Mutating an antibody Fv against a Polynucleobacter DUF4936 protein

The target is a DUF4936 domain-containing protein from Polynucleobacter: MNLYVYYKFLVDELPGVSSVVQRVQEQLAKEFPGLEFDLLKRPNKDDAGRETWMEIYILSDAVLPQFRLRLDQLALEEGLPHPRLNELFVPIDS

The starting Fv, with heavy chain (HC) and light chain (LC) each numbered sequentially, is: VH: QVQLVQSGAEVKKPGASVKVSCKASGYTFTDSFINWVRQAPGQGLEWMGEIIPLNGKTYYDEKFQGRVTMTRDTSISTAYMELSRLRSDDTAVYYCARSYYYEDELFAYWGQGTTVTVSS VL: DIQMTQSPSFLSASVGDRVTITCRASQSLINGLAWYQQKPEKAPKRLIYKASTLQSGVPSRFSGSGSGTEFTLTISSLQPEDFATYYCQQLLLIPYTFGQGTKLEIK

This is the structural model for those sequences.
Amino acid sequence: MNLYVYYKFLVDELPGVSSVVQRVQEQLAKEFPGLEFDLLKRPNKDDAGRETWMEIYILSDAVLPQFRLRLDQLALEEGLPHPRLNELFVPIDS
Amino acid sequence: QVQLVQSGAEVKKPGASVKVSCKASGYTFTDSFINWVRQAPGQGLEWMGEIIPLNGKTYYDEKFQGRVTMTRDTSISTAYMELSRLRSDDTAVYYCARSYYYEDELFAYWGQGTTVTVSS
Amino acid sequence: DIQMTQSPSFLSASVGDRVTITCRASQSLINGLAWYQQKPEKAPKRLIYKASTLQSGVPSRFSGSGSGTEFTLTISSLQPEDFATYYCQQLLLIPYTFGQGTKLEIK
Repeated sequence: MNLYVYYKFLVDELPGVSSVVQRVQEQLAKEFPGLEFDLLKRPNKDDAGRETWMEIYILSDAVLPQFRLRLDQLALEEGLPHPRLNELFVPIDS
Repeated sequence: QVQLVQSGAEVKKPGASVKVSCKASGYTFTDSFINWVRQAPGQGLEWMGEIIPLNGKTYYDEKFQGRVTMTRDTSISTAYMELSRLRSDDTAVYYCARSYYYEDELFAYWGQGTTVTVSS
Repeated sequence: DIQMTQSPSFLSASVGDRVTITCRASQSLINGLAWYQQKPEKAPKRLIYKASTLQSGVPSRFSGSGSGTEFTLTISSLQPEDFATYYCQQLLLIPYTFGQGTKLEIK
């Protein structure tokens, strides 16, 4: 199961978000053994100067509900950019 | 069943304030977000802002910044929207609606609406 | 802010007609768009989310399509109860802006 979380924001208004996301991802990796994760962005800003970031999480279906609850809790606690949109994907041959 | 029940109609004078309540039931209040949307007579829907009940954080549309205050009381599962320095063009139906991070939970549930009339 | 433009503003059609309503965004939404039906003196009712996903309990004659900046709501065979105003809403960025609405009158 692949979970994609994306959001748009003005980086200058929220400096240090990458360090915060890194801490969140490292904490989740401790709590969920075998978690694969990444943080990506679109190459270009939008017309308003916002960047688009994407958090990527790969884990088993069995732990996904507990993982999503924990990720949402950490996102709220750490004040990550808002809103956060979520998409679930499976491998094409599933 | 998820329900959002709003306070009753209000009649106000220009310059006054109004505070509308939205009581949530059928889910854990702090597990989602509350949005406020208004609709002037014969007009379209206008998003006003959002509150996160878990921590009280708010996001307002710029046009209401400085006049709107969104709060909540988690002990009674109730969100509030207060609009100050009322003008006649604030006459509208005010709705609360539930949201969260997941697209299937965005604006799926609405309160019944609260009519606010601002007249001299 | 993302501007949302609906067309047409008014639409008159007969029972059984196929009806389309278009919504254009001032920037790409990917699929972050919902469609609502609102009847007089009622709260909006969500019909479609993620541009094309039908809300549970909504009749299958309603469908949504599009991506990026242009989106369409289609009613395949108009029924008398479909007399209402329809709104699109973008859900990519706050403020969560709505289109100005399309009032559907049935002849």

Every structure and binding outcome here is computed, and none has been measured.

Problem: Characterise the binding outcome of HC E103→P.

Solution: Predicted binding is greatly impaired. This CDR-H3 glutamate lies near the like-charged target E87. Proline removes that charge, yet the mutant cannot be placed reliably, perhaps because proline restricts the loop and lacks a backbone NH. The starting Fv remains the working design, which takes up only improvements.

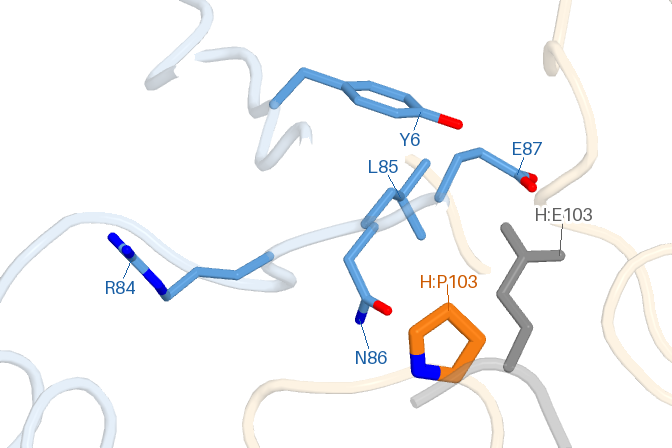
HC E103→P, with the old side chain gray, the new one orange, and target Y6 and R84 to E87 blue. Only one of the repeated predictions is pictured each time, with dashes for its possible hydrogen bonds; the discussion ignores those that don't recur across predictions.

Problem: Is complex formation favoured or disfavoured by LC L92→Y?

Solution: Strongly disfavoured, in the prediction. The CDR-L3 leucine rests against target K8, on a strand. With tyrosine no convincing complex emerges, so the larger ring may not fit.

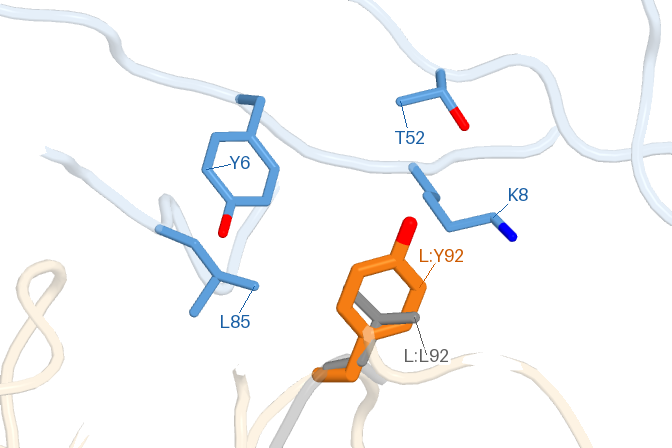
LC L92→Y beside target Y6, K8, T52 and L85.

Problem: How would you describe the impact of LC Y96→V on binding?

Solution: It is predicted to be very negative. This CDR-L3 tyrosine lies against target P83, and the mutant's placement is uncertain. Aromatic rings pair well with proline, and valine probably cannot cover the same surface.

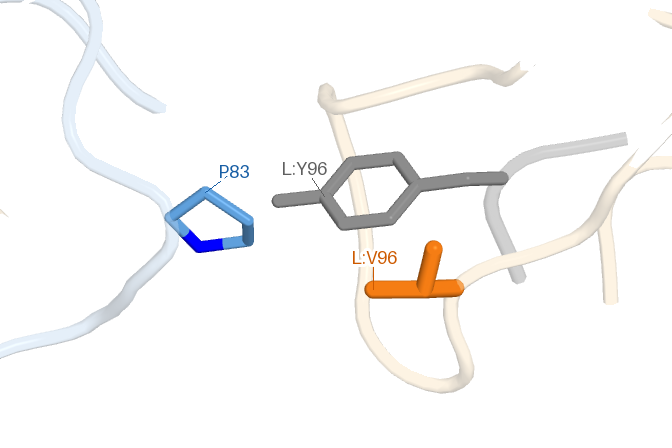
LC Y96→V beside target P83.

Problem: Is LC I94→A harmful or helpful to the complex?

Solution: Very harmful, as modelled. The isoleucine, also in CDR-L3, leans on the same target P83. The mutant has no dependable binding geometry, suggesting that this target loop needs more nonpolar cover than a methyl group offers.

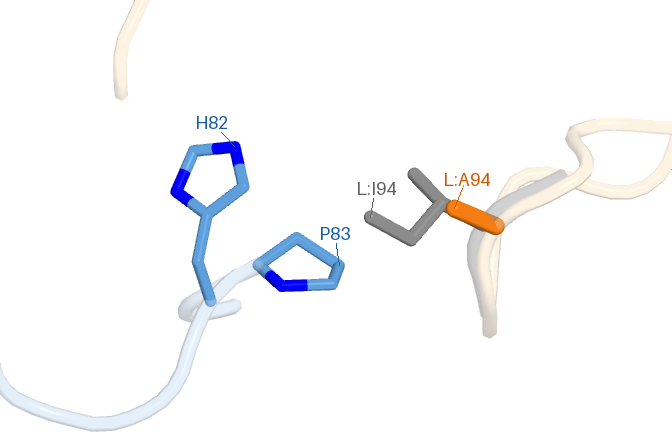
LC I94→A, laid onto the earlier design's pose, with target H82 and P83.

Problem: Before I put HC Y102→S on the order sheet, does it hurt binding?

Solution: No, it is predicted to help, and it enters the working design. The CDR-H3 tyrosine contacts target R68 and N86 and hydrogen-bonds to D72, whereas serine bonds to N86. HC Y100 gains contact with target L76, HC Y101 meets target A75 and bonds to its backbone, and HC E103 no longer sits near target E87. A smaller polar residue seems to let the loop settle, outweighing the lost HC Y100 bond to target D72 and HC I52 contact with target L76.

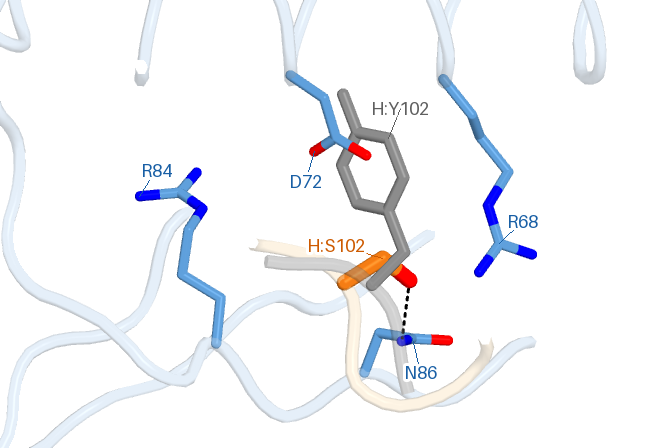
HC Y102→S, with the old binder laid onto the new pose, near target R68, D72, R84 and N86.

Problem: Say what HC S102→G does to the interaction.

Solution: It loosens the predicted interaction. Glycine gives up the bond to target N86 and only grazes R68. HC Y101 also loses its backbone bond to target R84, and LC K50 its bond to target N86. Despite light-chain gains elsewhere, the serine hydroxyl appears worth keeping.

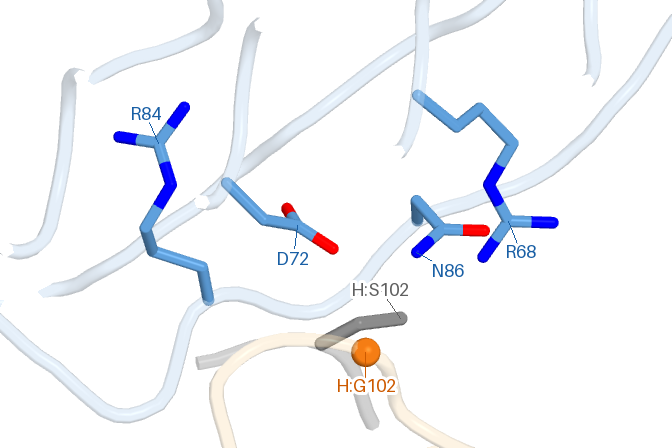
HC S102→G among target R68, D72, R84 and N86.

Problem: Characterise the binding outcome of LC L91→D.

Solution: Computed binding is severely impaired. Either CDR-L3 residue only brushes target P83 and L85, but HC Y100 leaves target L76 and HC S102 loses target N86. New contacts elsewhere do not compensate. A charge beside this nonpolar patch may unsettle CDR-H3.

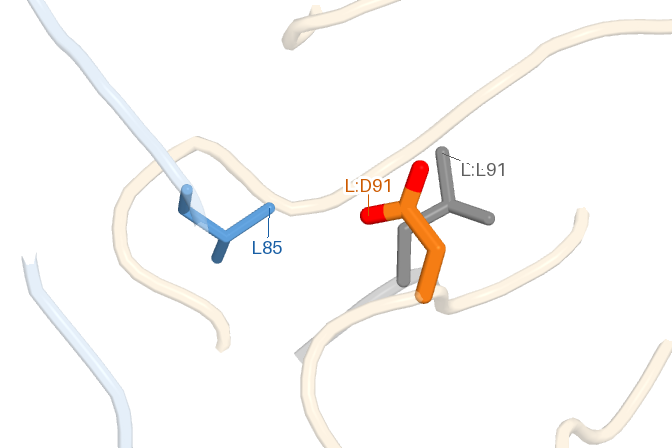
LC L91→D near target L85.

Problem: Is complex formation favoured or disfavoured by HC E50→Y?

Solution: Heavily disfavoured, by prediction. The CDR-H2 glutamate hydrogen-bonds to target H82, while the mutant finds no trustworthy position. Tyrosine plausibly crowds the histidine.

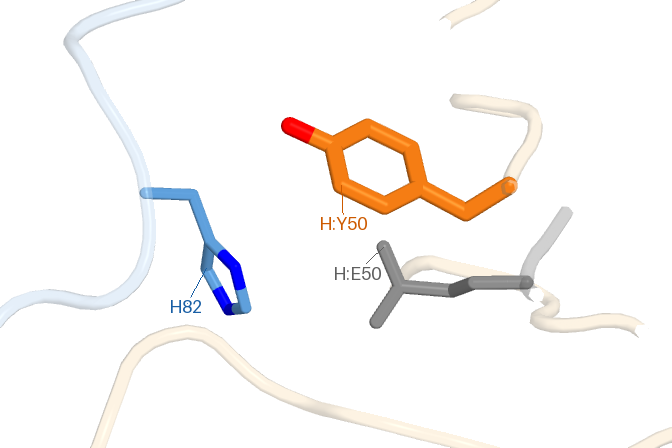
HC E50→Y beside target H82.

Problem: How would you describe the impact of LC Y96→K?

Solution: Negative, the prediction says. Lysine skims target P83 where tyrosine presses against it. Neighbouring CDR-L3 residues gain packing, but HC Y101 and S102 lose their bonds to target R84 and N86. As with valine, the missing ring is a likely cause.

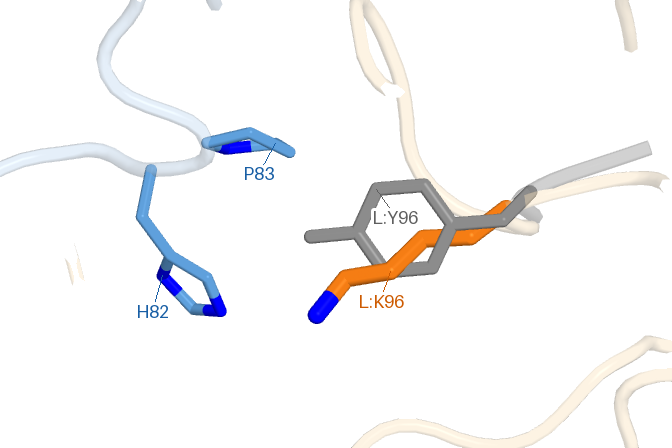
LC Y96→K beside target H82 and P83.

Problem: Is LC Q27→D harmful or helpful to the complex?

Solution: Helpful, as modelled, so it joins HC Y102→S in the working design. The CDR-L1 glutamine lightly touches target D46 and R50, aspartate brushes only R50, and LC L93 gains packing against target K8. Negative charge may suit the arginine, but no salt bridge appears, so the explanation is tentative.

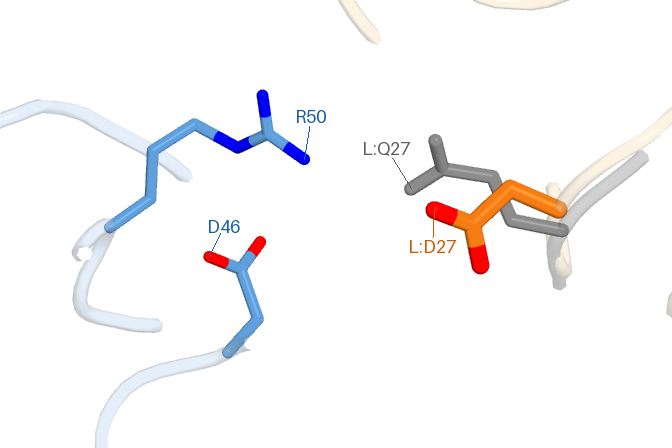
LC Q27→D near target D46 and R50.

Problem: Before I order HC D31→K, does it hurt binding?

Solution: Yes, predicted binding suffers. This CDR-H1 aspartate hardly reaches target L76, and lysine adds only a glancing contact with target Q73. HC D104 loses a hydrogen bond to target N86, an indirect change that the local contacts do not explain.

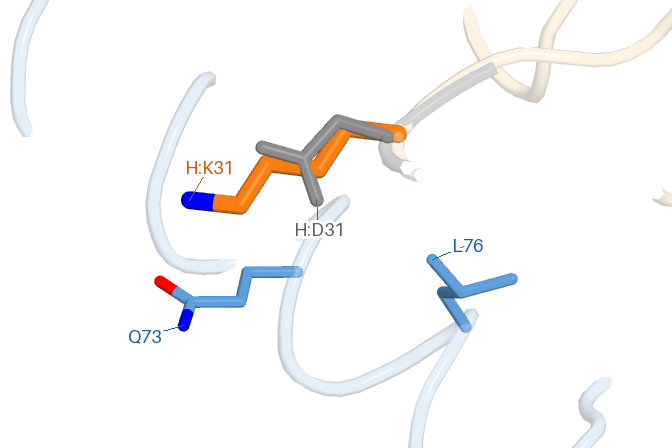
HC D31→K near target Q73 and L76.

Problem: Say what LC I30→D does to the interaction.

Solution: It is expected to loosen it greatly. The CDR-L1 aspartate keeps isoleucine's contact with target Y6 and adds a salt bridge to R42. However, HC Y101 and E103 lose their backbone bonds to target R84, and HC S102 switches from target N86 to D72. The new charge pair may come at the cost of CDR-H3 alignment.

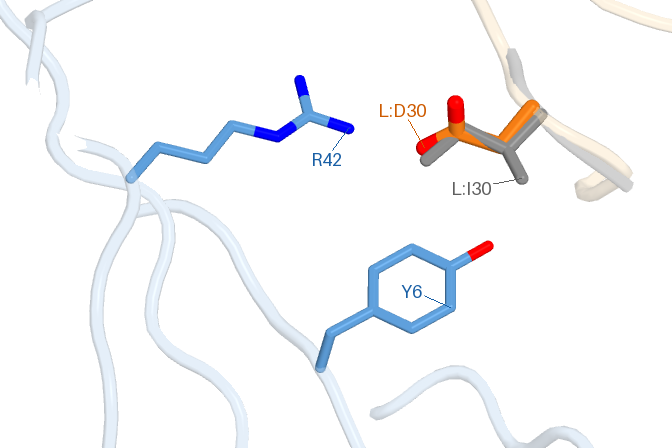
LC I30→D beside target Y6 and R42.

Problem: Characterise the binding outcome of LC L91→W.

Solution: Modelled binding is impaired. Tryptophan, like leucine, scarcely meets target P83 and L85. HC S102 and D104 lose their bonds to target N86, and HC E103 its backbone bond to target R84. Bulk here, like charge, seems to disturb CDR-H3.

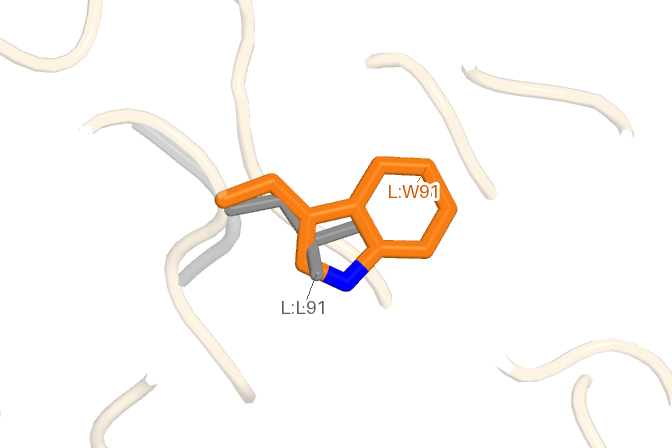
LC L91→W, with no target residue close enough to be drawn.

Problem: Is complex formation favoured or disfavoured by HC S102→A?

Solution: Sharply disfavoured, as computed. Alanine cannot make serine's bond to target N86 and merely grazes D72. HC D104 and LC N31 also lose bonds to target N86, as does HC E103 to target R84. This again points to the hydroxyl, though it is unclear why alanine costs more than glycine.

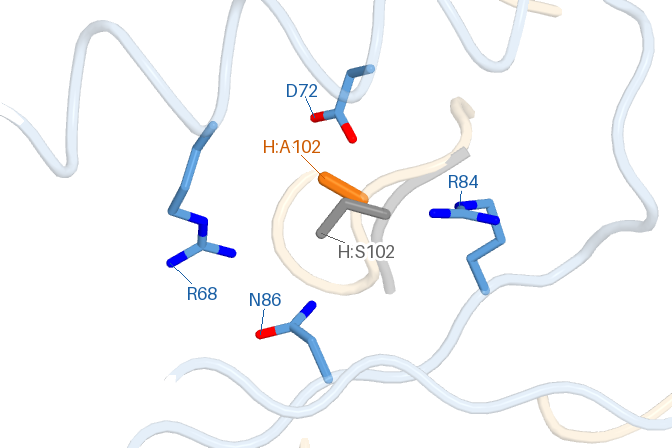
HC S102→A among target R68, D72, R84 and N86.

Problem: How would you describe the impact of HC E50→D?

Solution: The expected effect is negative. Aspartate keeps the bond to target H82, and CDR-H2 gains packing, but CDR-H3 loses bonds to target R84 and N86. Reaching the histidine with a shorter side chain may shift the whole fit.

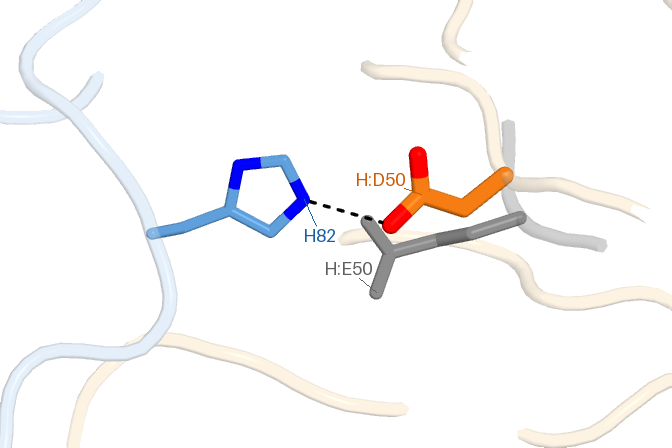
HC E50→D beside target H82.

Problem: Is HC Y100→F harmful or helpful to the complex?

Solution: Helpful, in the prediction, and the mutation is kept. Either CDR-H3 ring lies against D72 and L76 on the target helix, and HC E103 now gains a bond to the backbone of target N86. The tyrosine hydroxyl has no target partner in the working design, so removing it may make the ring easier to bury.

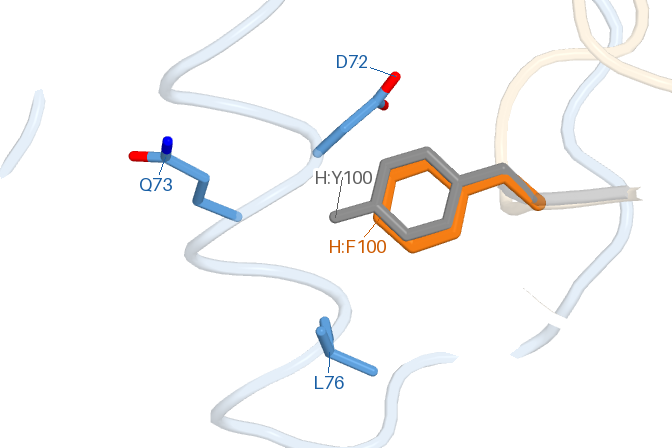
HC Y100→F beside target D72, Q73 and L76.

The best design combines HC Y102→S, HC Y100→F and LC Q27→D. It has a confidently modelled interface and is predicted to bind far better than the starting Fv: VH: QVQLVQSGAEVKKPGASVKVSCKASGYTFTDSFINWVRQAPGQGLEWMGEIIPLNGKTYYDEKFQGRVTMTRDTSISTAYMELSRLRSDDTAVYYCARSFYSEDELFAYWGQGTTVTVSS VL: DIQMTQSPSFLSASVGDRVTITCRASDSLINGLAWYQQKPEKAPKRLIYKASTLQSGVPSRFSGSGSGTEFTLTISSLQPEDFATYYCQQLLLIPYTFGQGTKLEIK

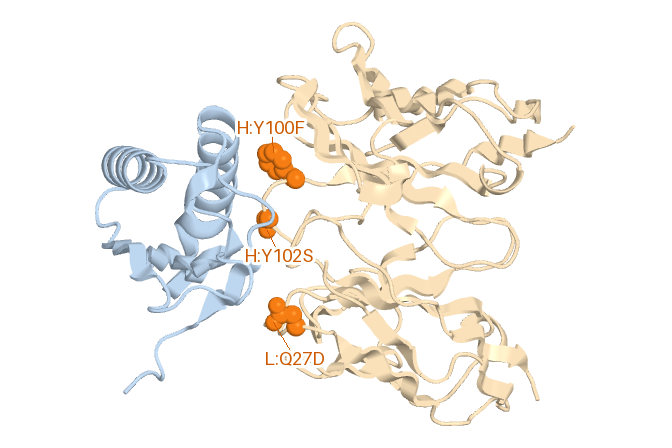
The final complex, with the target pale blue, the binder pale orange and the mutated side chains as orange spheres.

The predictions favour a binder whose CDR-H3 spans the target helix and the stretch from R84 to N86. Aromatic rings at HC 100 and 101 cover the helix around target L76, while the backbones of HC Y101 and E103 pair with target R84. A small hydroxyl side chain at HC 102 bonds to target N86, as does HC D104, which also forms a salt bridge with target R68.

Around that core, they favour glutamate at HC 50 for target H82, an aromatic ring at LC 96 for target P83, and medium-sized aliphatic side chains at LC 30, 91, 92 and 94. At the rim, aspartate is preferred at HC 31 and LC 27, although the latter ends up near the like-charged target D46. They argue against proline at HC 103, extra bulk at HC 50 or LC 91 and 92, trimming LC 94 or 96, and acids at LC 30 or 91. Above all, they disfavour gaining a peripheral contact at the expense of CDR-H3's hydrogen bonds to target R84 and N86.